User: The target is an ADF-H domain-containing protein from Schistosoma.

Target sequence: MNSGVKCHSSCLVAYNDLKMHKKHRYVLLHIDGGGEVRILKEAKREATYEDFRNDMIEAMKLGDGRYVVYDYEYPNKTTDLFFIMWTPRNLSLLKNMVYASTMCCIKCQFQGVKHTLEAHDLEDISEERFIEVGKQNRLC

Starting minibinder: GKLSKKERRERYKAAKQAVFENVKRGFLRDLKEAVSKGEDRKDAKRRLEKKYDKEQQKGLNKVDDDYEREKRRAAQ

Computed backbone of the complex, before any changes:
């Protein structure tokens, strides 16, 4: 199903700033009431995993989904670019469908993302999960 | 057969995704049918959203129960 959702041009700028210039640790996006993907937060490079986790909890409390592009730093200090679709369990069916149907369109615009996480529970975005996905997609 | 921790987690994730897909498919099917029978689209969506939100939670609860049972067996 095509949701018809469009990405605001500022999202692409923020993505490029994160990818090319390392200005952000992660960028938090949502689909607004008008059906457009927009920036909610541009997290500093100093932002921690706990900051990210708290943002996901906040979305859950609001009954809303998120997309996140996250330059995740592994324990060995290397990084990978993750695209995360956060659709928490309490998300209404219609919101869940809108995020799911929009994901491919948005991800295609964010070229260079290495890993994708589709997450519904906090366990799906644990640091263990990031590391596990990173190992599955690496050549070593 | 016995599954590794990683295999159990992958099966759990796959089972959750199947719930979302089944609920989505049922919702879209029933919405199309309701509208073809003359029900107002907005009313049908609201009614069916409530129905399938409940089915989604029920399915996710079952998947959770199955996963917890599998974890207990692996620990024995």
């Amino acid at each position: 199903m095509n949701s018809g959702v469009k990405c605001h041009s500022s999202c692409l700028v923020a993505y490029n700033d994160l990818k090319m210039h390392k200005k952000h640790r992660y960028v938090l996006l949502h689909i607004d009431g008008g059906g457009e993907v927009r920036i909610l937060k541009e997290a500093k490079r100093e932002a921690t995993y706990e900051d990210f986790r708290n943002d996901m909890i906040e979305a859950m409390k609001l009954g809303d989904g998120r997309y996140v592009v996250y330059d995740y730093e592994y324990p060995n200090k290397t990084t990978d670019l993750f695209f995360i679709m956060w659709t928490p369990r309490n998300l209404s069916l219609l919101k869940n469908m809108v995020y799911a149907s929009t994901m491919c369109c948005i991800k295609c615009q964010f070229q260079g993302v290495k890993h994708t996480l589709e997450a519904h529970d906090l366990e799906d975005i644990s640091e263990e999960r990031f590391i596990e996905v990173g190992k599955q997609n690496r050549l070593c | 057969g016995k599954l590794s921790k990683k295999e159990r987690r992958e099966r759990y994730k796959a089972a959750k995704q199947a719930v979302f897909e089944n609920v989505k498919r049922g919702f879209l099917r029933d919405l199309k049918e309701a509208v073809s029978k003359g029900e107002d689209r907005k009313d049908a969506k609201r009614r069916l959203e409530k129905k399938y939100d409940k089915e989604q939670q029920k399915g996710l609860n079952k998947v959770d129960d199955d996963y917890e049972r599998e974890k207990r067996r692996a620990a024995q």

Expert: The structures and binding effects that follow may be plausible, but all are computed and none measured.

User: What does D64V do?

Expert: The variant is expected to be a stronger binder and becomes the working design. In the binder's second helix, D64 forms a salt bridge with the target's R89. Valine packs against that arginine instead, and the binder's Y12 gains a hydrogen bond to target D121. Arginine's long hydrocarbon stem may suit a nonpolar neighbor.

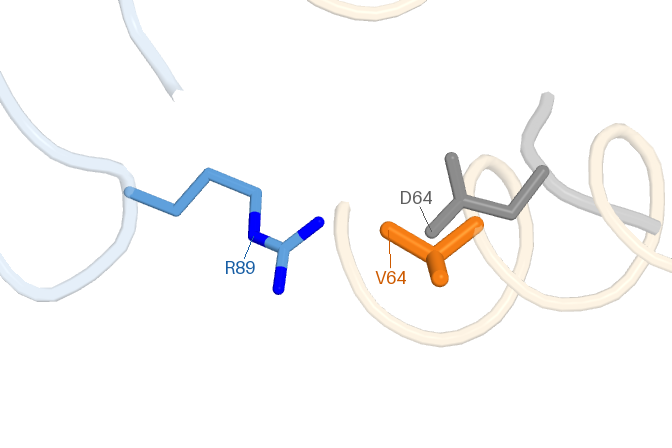
D64V beside target R89, with the old side chain gray, the new one orange and target residues blue. These views use one predicted model apiece and draw its polar contacts as dashes; the text goes by what most predictions agree on, which may be fewer bonds.

User: What about K24A?

Expert: A much weaker binder is expected, so K24 stays. This first-helix lysine rests against the target's M97, and with alanine no reliable pose emerges. The methyl group is probably too short to replace that packing.

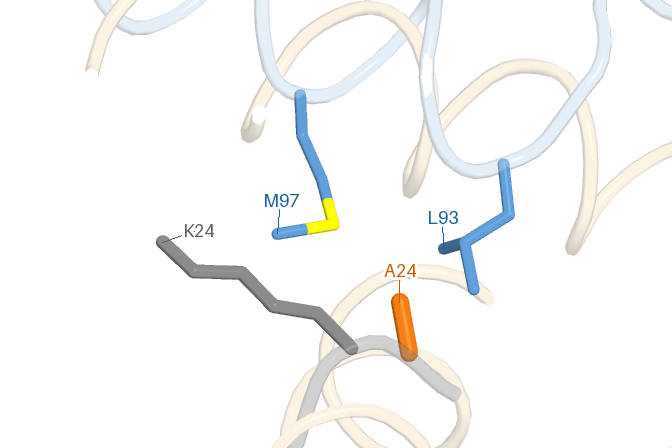
K24A overlaid on the earlier pose, near target L93 and M97.

User: And E10L, Y12I, F27I and E49L together?

Expert: This combination is expected to bind much more weakly and is dropped. In the working design, E10 pairs with target R129, Y12 hydrogen-bonds to target R89 and D121, F27 touches target L93 and L94, and E49 also touches that L94. The variant cannot be placed with confidence, and no single change can be blamed.

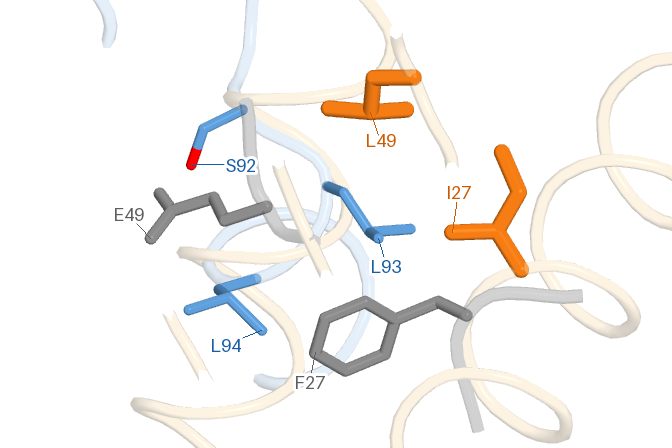
F27I and E49L overlaid on the earlier pose, near target S92, L93 and L94.

User: How do R9Y and V23A fare?

Expert: They give what is expected to be a much stronger binder, and both join the working design. In the first helix, R9 pairs with target E132 but sits close to the like-charged target R129. Tyrosine packs against the target's E123 and R129 and hydrogen-bonds to its D124, while the binder's K6 picks up E132. Alanine at 23 only grazes target L93, which valine packs against. Trading repulsion for packing plausibly helps, though neither change is tried alone.

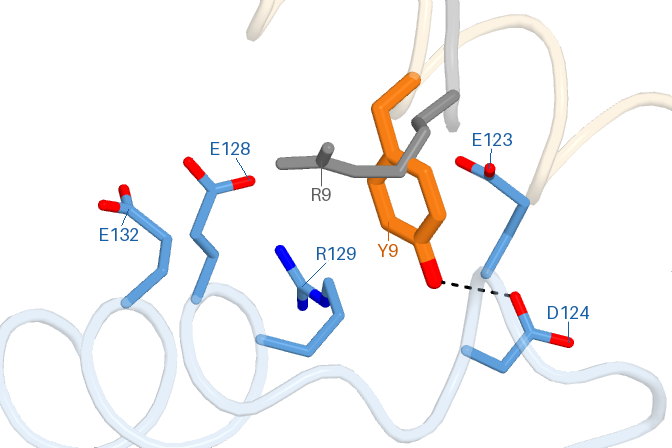
R9Y among target E123, D124, E128, R129 and E132.

User: Does K37A matter?

Expert: Predicted binding is about the same, and K37 is retained. Neither side chain makes a lasting target contact from this first-helix position.

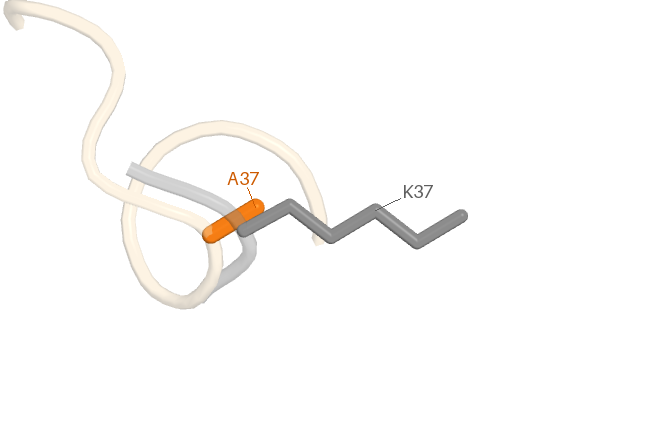
K37A, with no target residue near enough to draw.

User: What happens with Y9W and F20L?

Expert: The pair is expected to make a much weaker binder and is set aside. The pose shifts, with tryptophan lying against target D121, L122 and E123, without tyrosine's hydrogen bond to target D124. Leucine loses the packing of F20 against target N96 and H120. Either loss could be responsible.

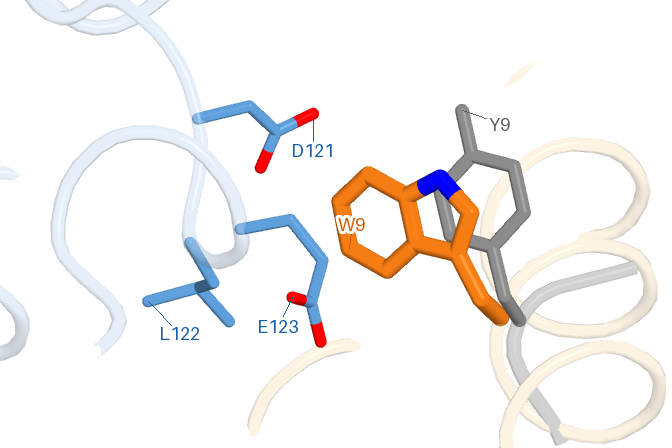
Y9W near target D121, L122 and E123, with the old binder overlaid on the new pose.

User: Next, G1S with R46A?

Expert: Binding is expected to be essentially unchanged, so the working design stands. Position 1, at the binder's tip, and position 46, in its second helix, have no steady target contact before or after.

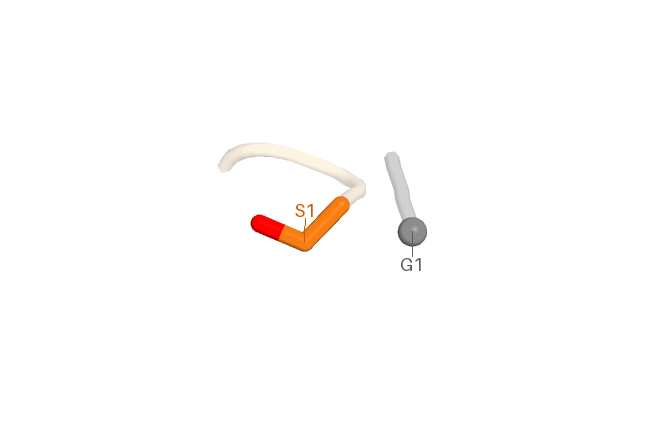
G1S, with no target residue close enough to show.

User: What comes of K24F and Q56H?

Expert: Expect a much weaker binder, so neither is kept. Phenylalanine touches target L93 as well as M97, and histidine packs against that L93, which Q56 only brushes. Meanwhile the binder's Y12, F20 and F27 lose packing against target E123, H120 and M97, respectively. Extra rings around the target's L93 may disturb the fit elsewhere.

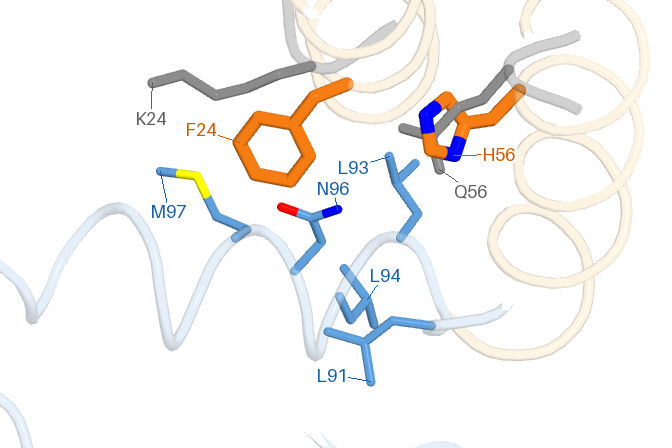
K24F and Q56H near target L91, L93, L94, N96 and M97.

User: How about V64E?

Expert: This one is expected to be a weaker binder, and valine stays. Glutamate restores a salt bridge to target R89, but the binder's Y12 and K71 lose their contacts with target E123. Both acids trail valine here, suggesting that packing suits this spot better than charge pairing.

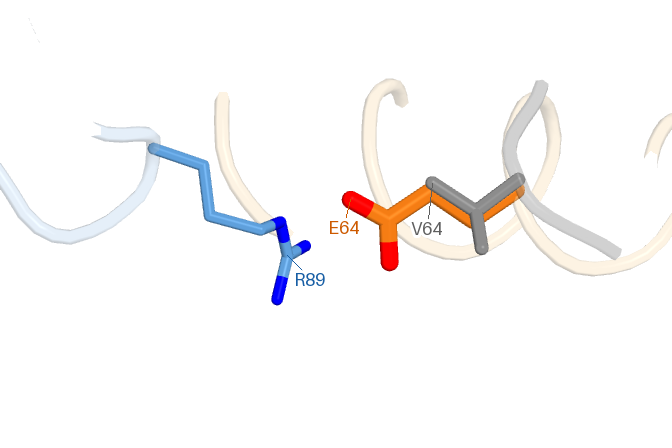
V64E beside target R89.

User: And Y12R with E49L?

Expert: Much weaker binding is predicted, and both are discarded. Y12 hydrogen-bonds to target R89 and D121, and E49 lies against target L94. The variant has no dependable pose. An arginine might repel the target's R89, but E49L appears in both steps that replace Y12, so their effects remain entangled.

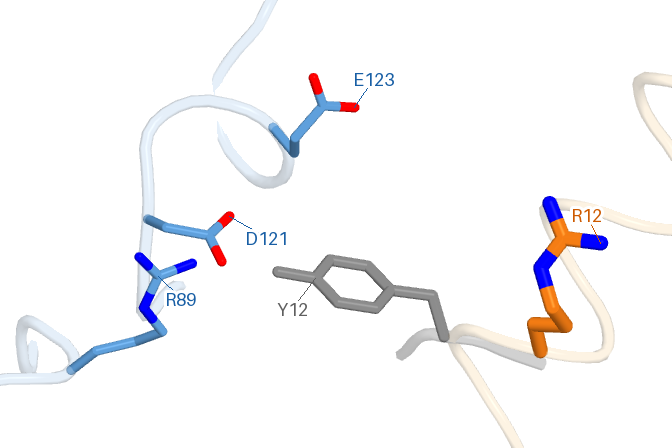
Y12R overlaid on the earlier pose, near target R89, D121 and E123.

User: What do K16E, F20L, A23G and D53E do?

Expert: Together they are expected to yield a much weaker binder, and none carries forward. K16 bridges target D121 and D124, whereas glutamate puts a like charge near that D121. In an altered pose, binder positions 20, 23 and 53 lose steady contact, including the hydrogen bond from D53 to the backbone of target L93. Charge repulsion is one of several possible causes.

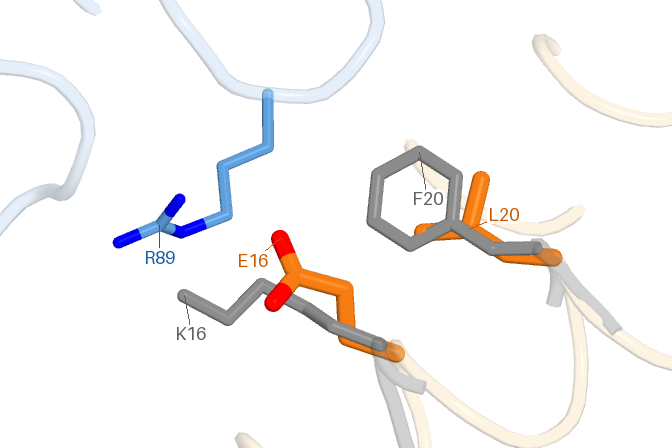
K16E and F20L with target R89, the old binder overlaid on the new pose.

User: What about K16L and K24E?

Expert: A weaker binder is expected, so both lysines remain. The binder sits differently, with leucine just skimming target M60 and D121 in place of lysine's salt bridges. Glutamate at 24 loses the contact with target M97.

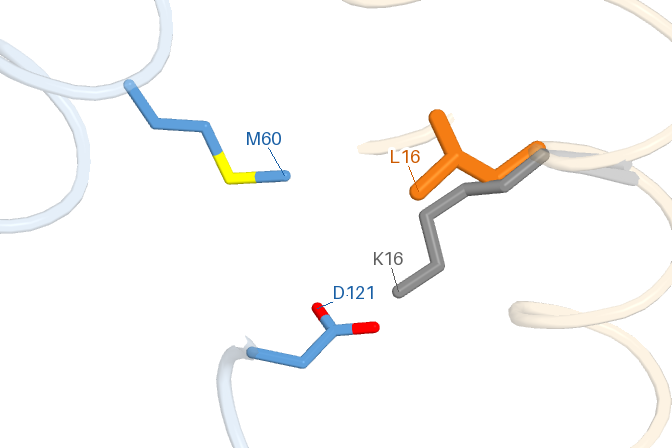
K16L near target M60 and D121, with the old binder overlaid on the new pose.

User: And K6R with K16G?

Expert: This variant is expected to bind far more weakly and is left behind. K6 pairs with target E132, and K16 with target D121 and D124, but the new pose is uncertain. Arginine keeps its position positive, while glycine removes a charge and can loosen a helix, making K16G the likelier cause.

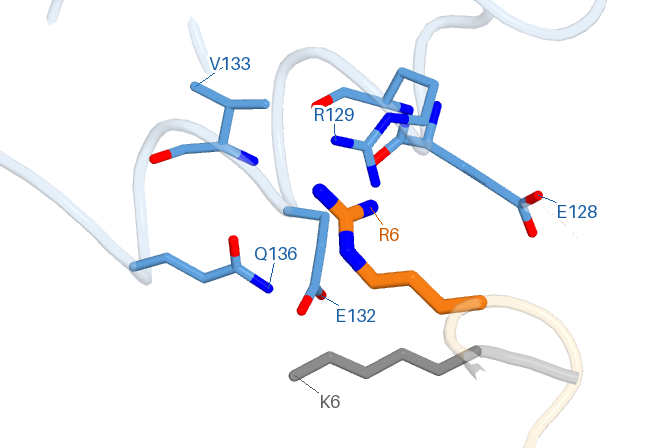
K6R overlaid on the earlier pose, near target E128, R129, E132, V133 and Q136.

User: How do K5E, E10Q, K24Y and Q56N turn out?

Expert: The expectation is a much weaker binder, and the working design holds. The changes remove the charges that let K5 pair with target E128 and E10 with target R129. They also replace K24, against target M97, and the lightly touching Q56. With no trustworthy pose, their contributions cannot be separated.

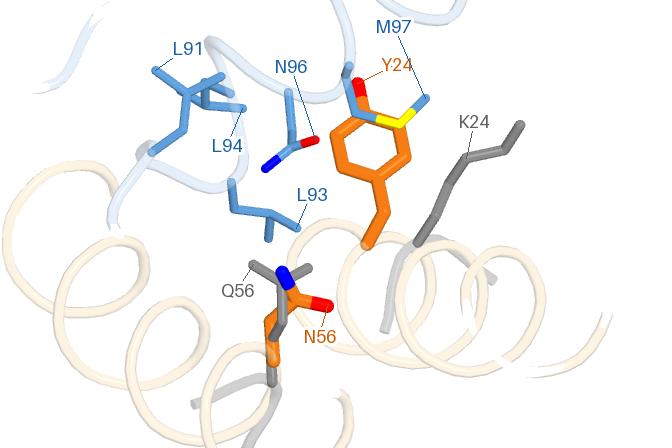
K24Y and Q56N near target L91, L93, L94, N96 and M97.

User: What of F20Y, E21D, N22S and E70A?

Expert: The result is expected to be a stronger binder, and all four enter the working design. Tyrosine preserves the ring's packing against target N96 and H120 and adds a hydrogen bond to that histidine, though the binder's Y12 loses packing against target E123. The other three positions have no steady target contact either way. The new hydroxyl is a likely contributor, but it is not tested alone.

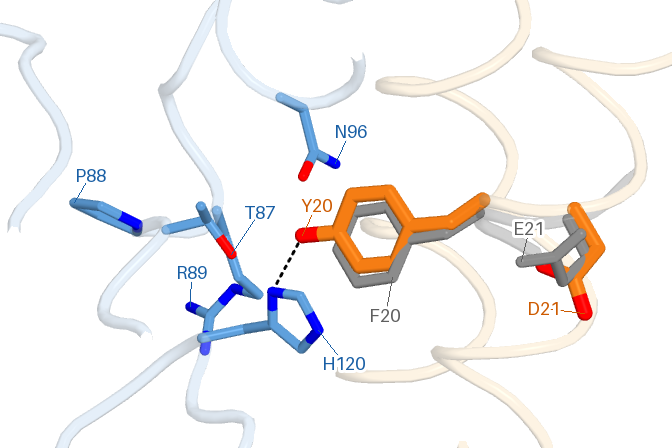
F20Y and E21D with target T87, P88, R89, N96 and H120.

User: Does E49D make a difference?

Expert: It is expected to bind about equally well, so E49 stays. The shorter acid still touches target L94 and adds a hydrogen bond to its backbone, and the binder's Y12 regains target E123. These extra contacts bring no clear predicted benefit.

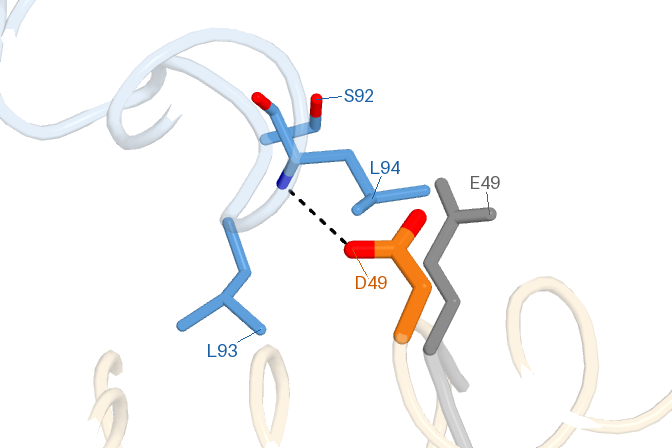
E49D near target S92, L93 and L94.

User: And N61D?

Expert: Little difference in binding is expected, and it is not adopted. Neither residue at this second-helix position steadily engages the target.

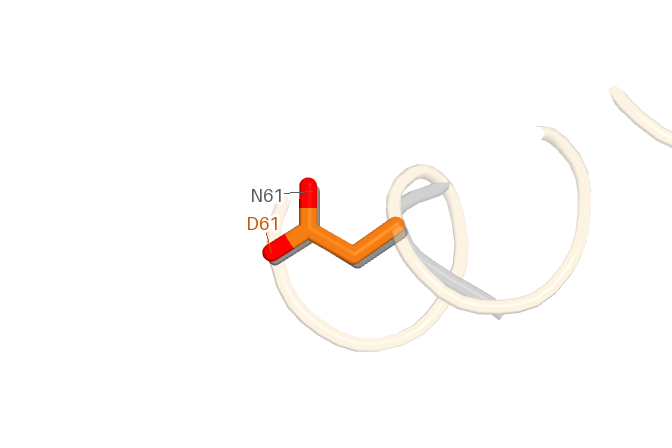
N61D, with no target residue within drawing range.

User: What happens with K16L and K42E?

Expert: A much weaker binder is predicted, so both are dropped. Leucine gives up the bridges to target D121 and D124 and merely brushes target R89 and H120. The binder's K6, E10 and Y12 also lose polar contacts. Position 42 has no steady contact with either side chain, which points toward the loss of K16.

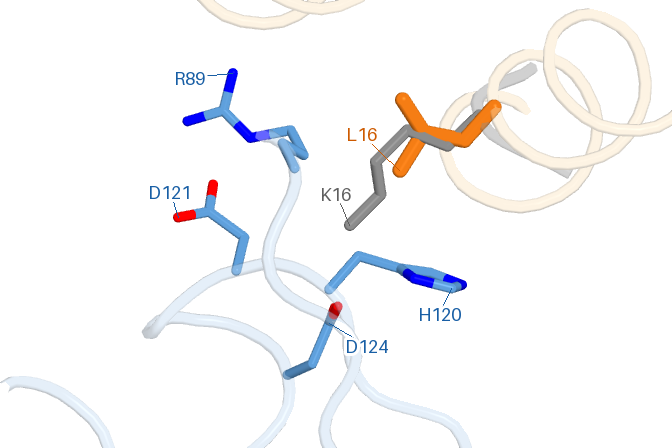
K16L among target R89, H120, D121 and D124.

User: What about Y9M, K13R, K24Y and K45Y?

Expert: These are expected to make a much weaker binder and are not kept. Methionine lacks the ring and hydroxyl that Y9 offers target E123, D124 and R129, and arginine keeps a positive charge at 13, near that R129. Tyrosines replace the lysines lying against target M97 and L94. No convincing pose emerges to show which matters most.

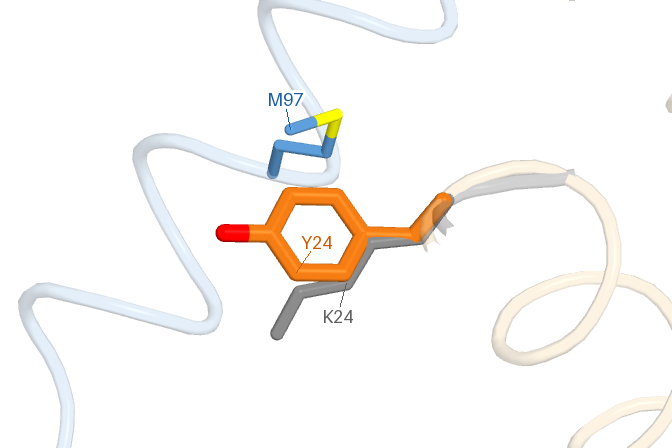
K24Y overlaid on the earlier pose, near target M97.

User: Which design comes out best, and what does this target want?

Expert: The best carries D64V, R9Y, V23A, F20Y, E21D, N22S and E70A. It has a confidently modelled interface and is expected to be a much stronger binder than the start.

Final sequence: GKLSKKERYERYKAAKQAVYDSAKRGFLRDLKEAVSKGEDRKDAKRRLEKKYDKEQQKGLNKVVDDYERAKRRAAQ

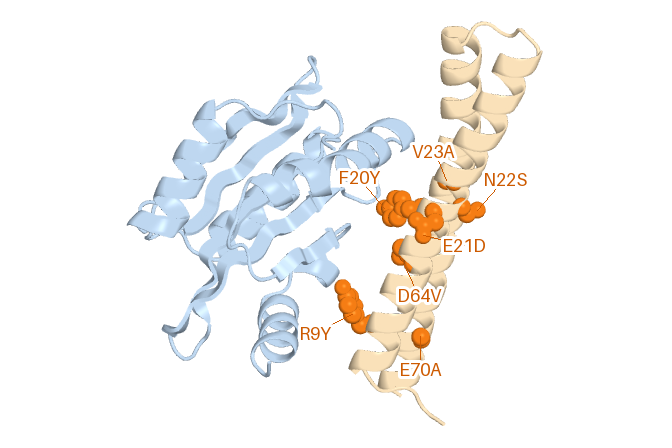
The final complex, with the target pale blue, the binder pale orange and changed side chains as orange spheres.

The predictions favor tyrosines at binder positions 9, 12 and 20, combining packing with hydrogen bonds around target R89, H120, D121 and D124. They favor lysine at 16, facing target D121 and D124, and a small nonpolar residue at 64, against target R89. The binder's K5, K6, E10 and K71 supply further salt bridges, while its K24, F27, L28, K45 and E49 cover the target's hydrophobic L93, L94 and M97.

The clearest things to avoid are alanine at 24 and acids at 64. Every variant replacing Y9, Y12 or K16, or putting leucine at 20 or a ring at 24, is also predicted to bind more weakly, though always alongside other changes. The changes tried away from the interface, at binder positions 1, 37, 46 and 61, make little predicted difference.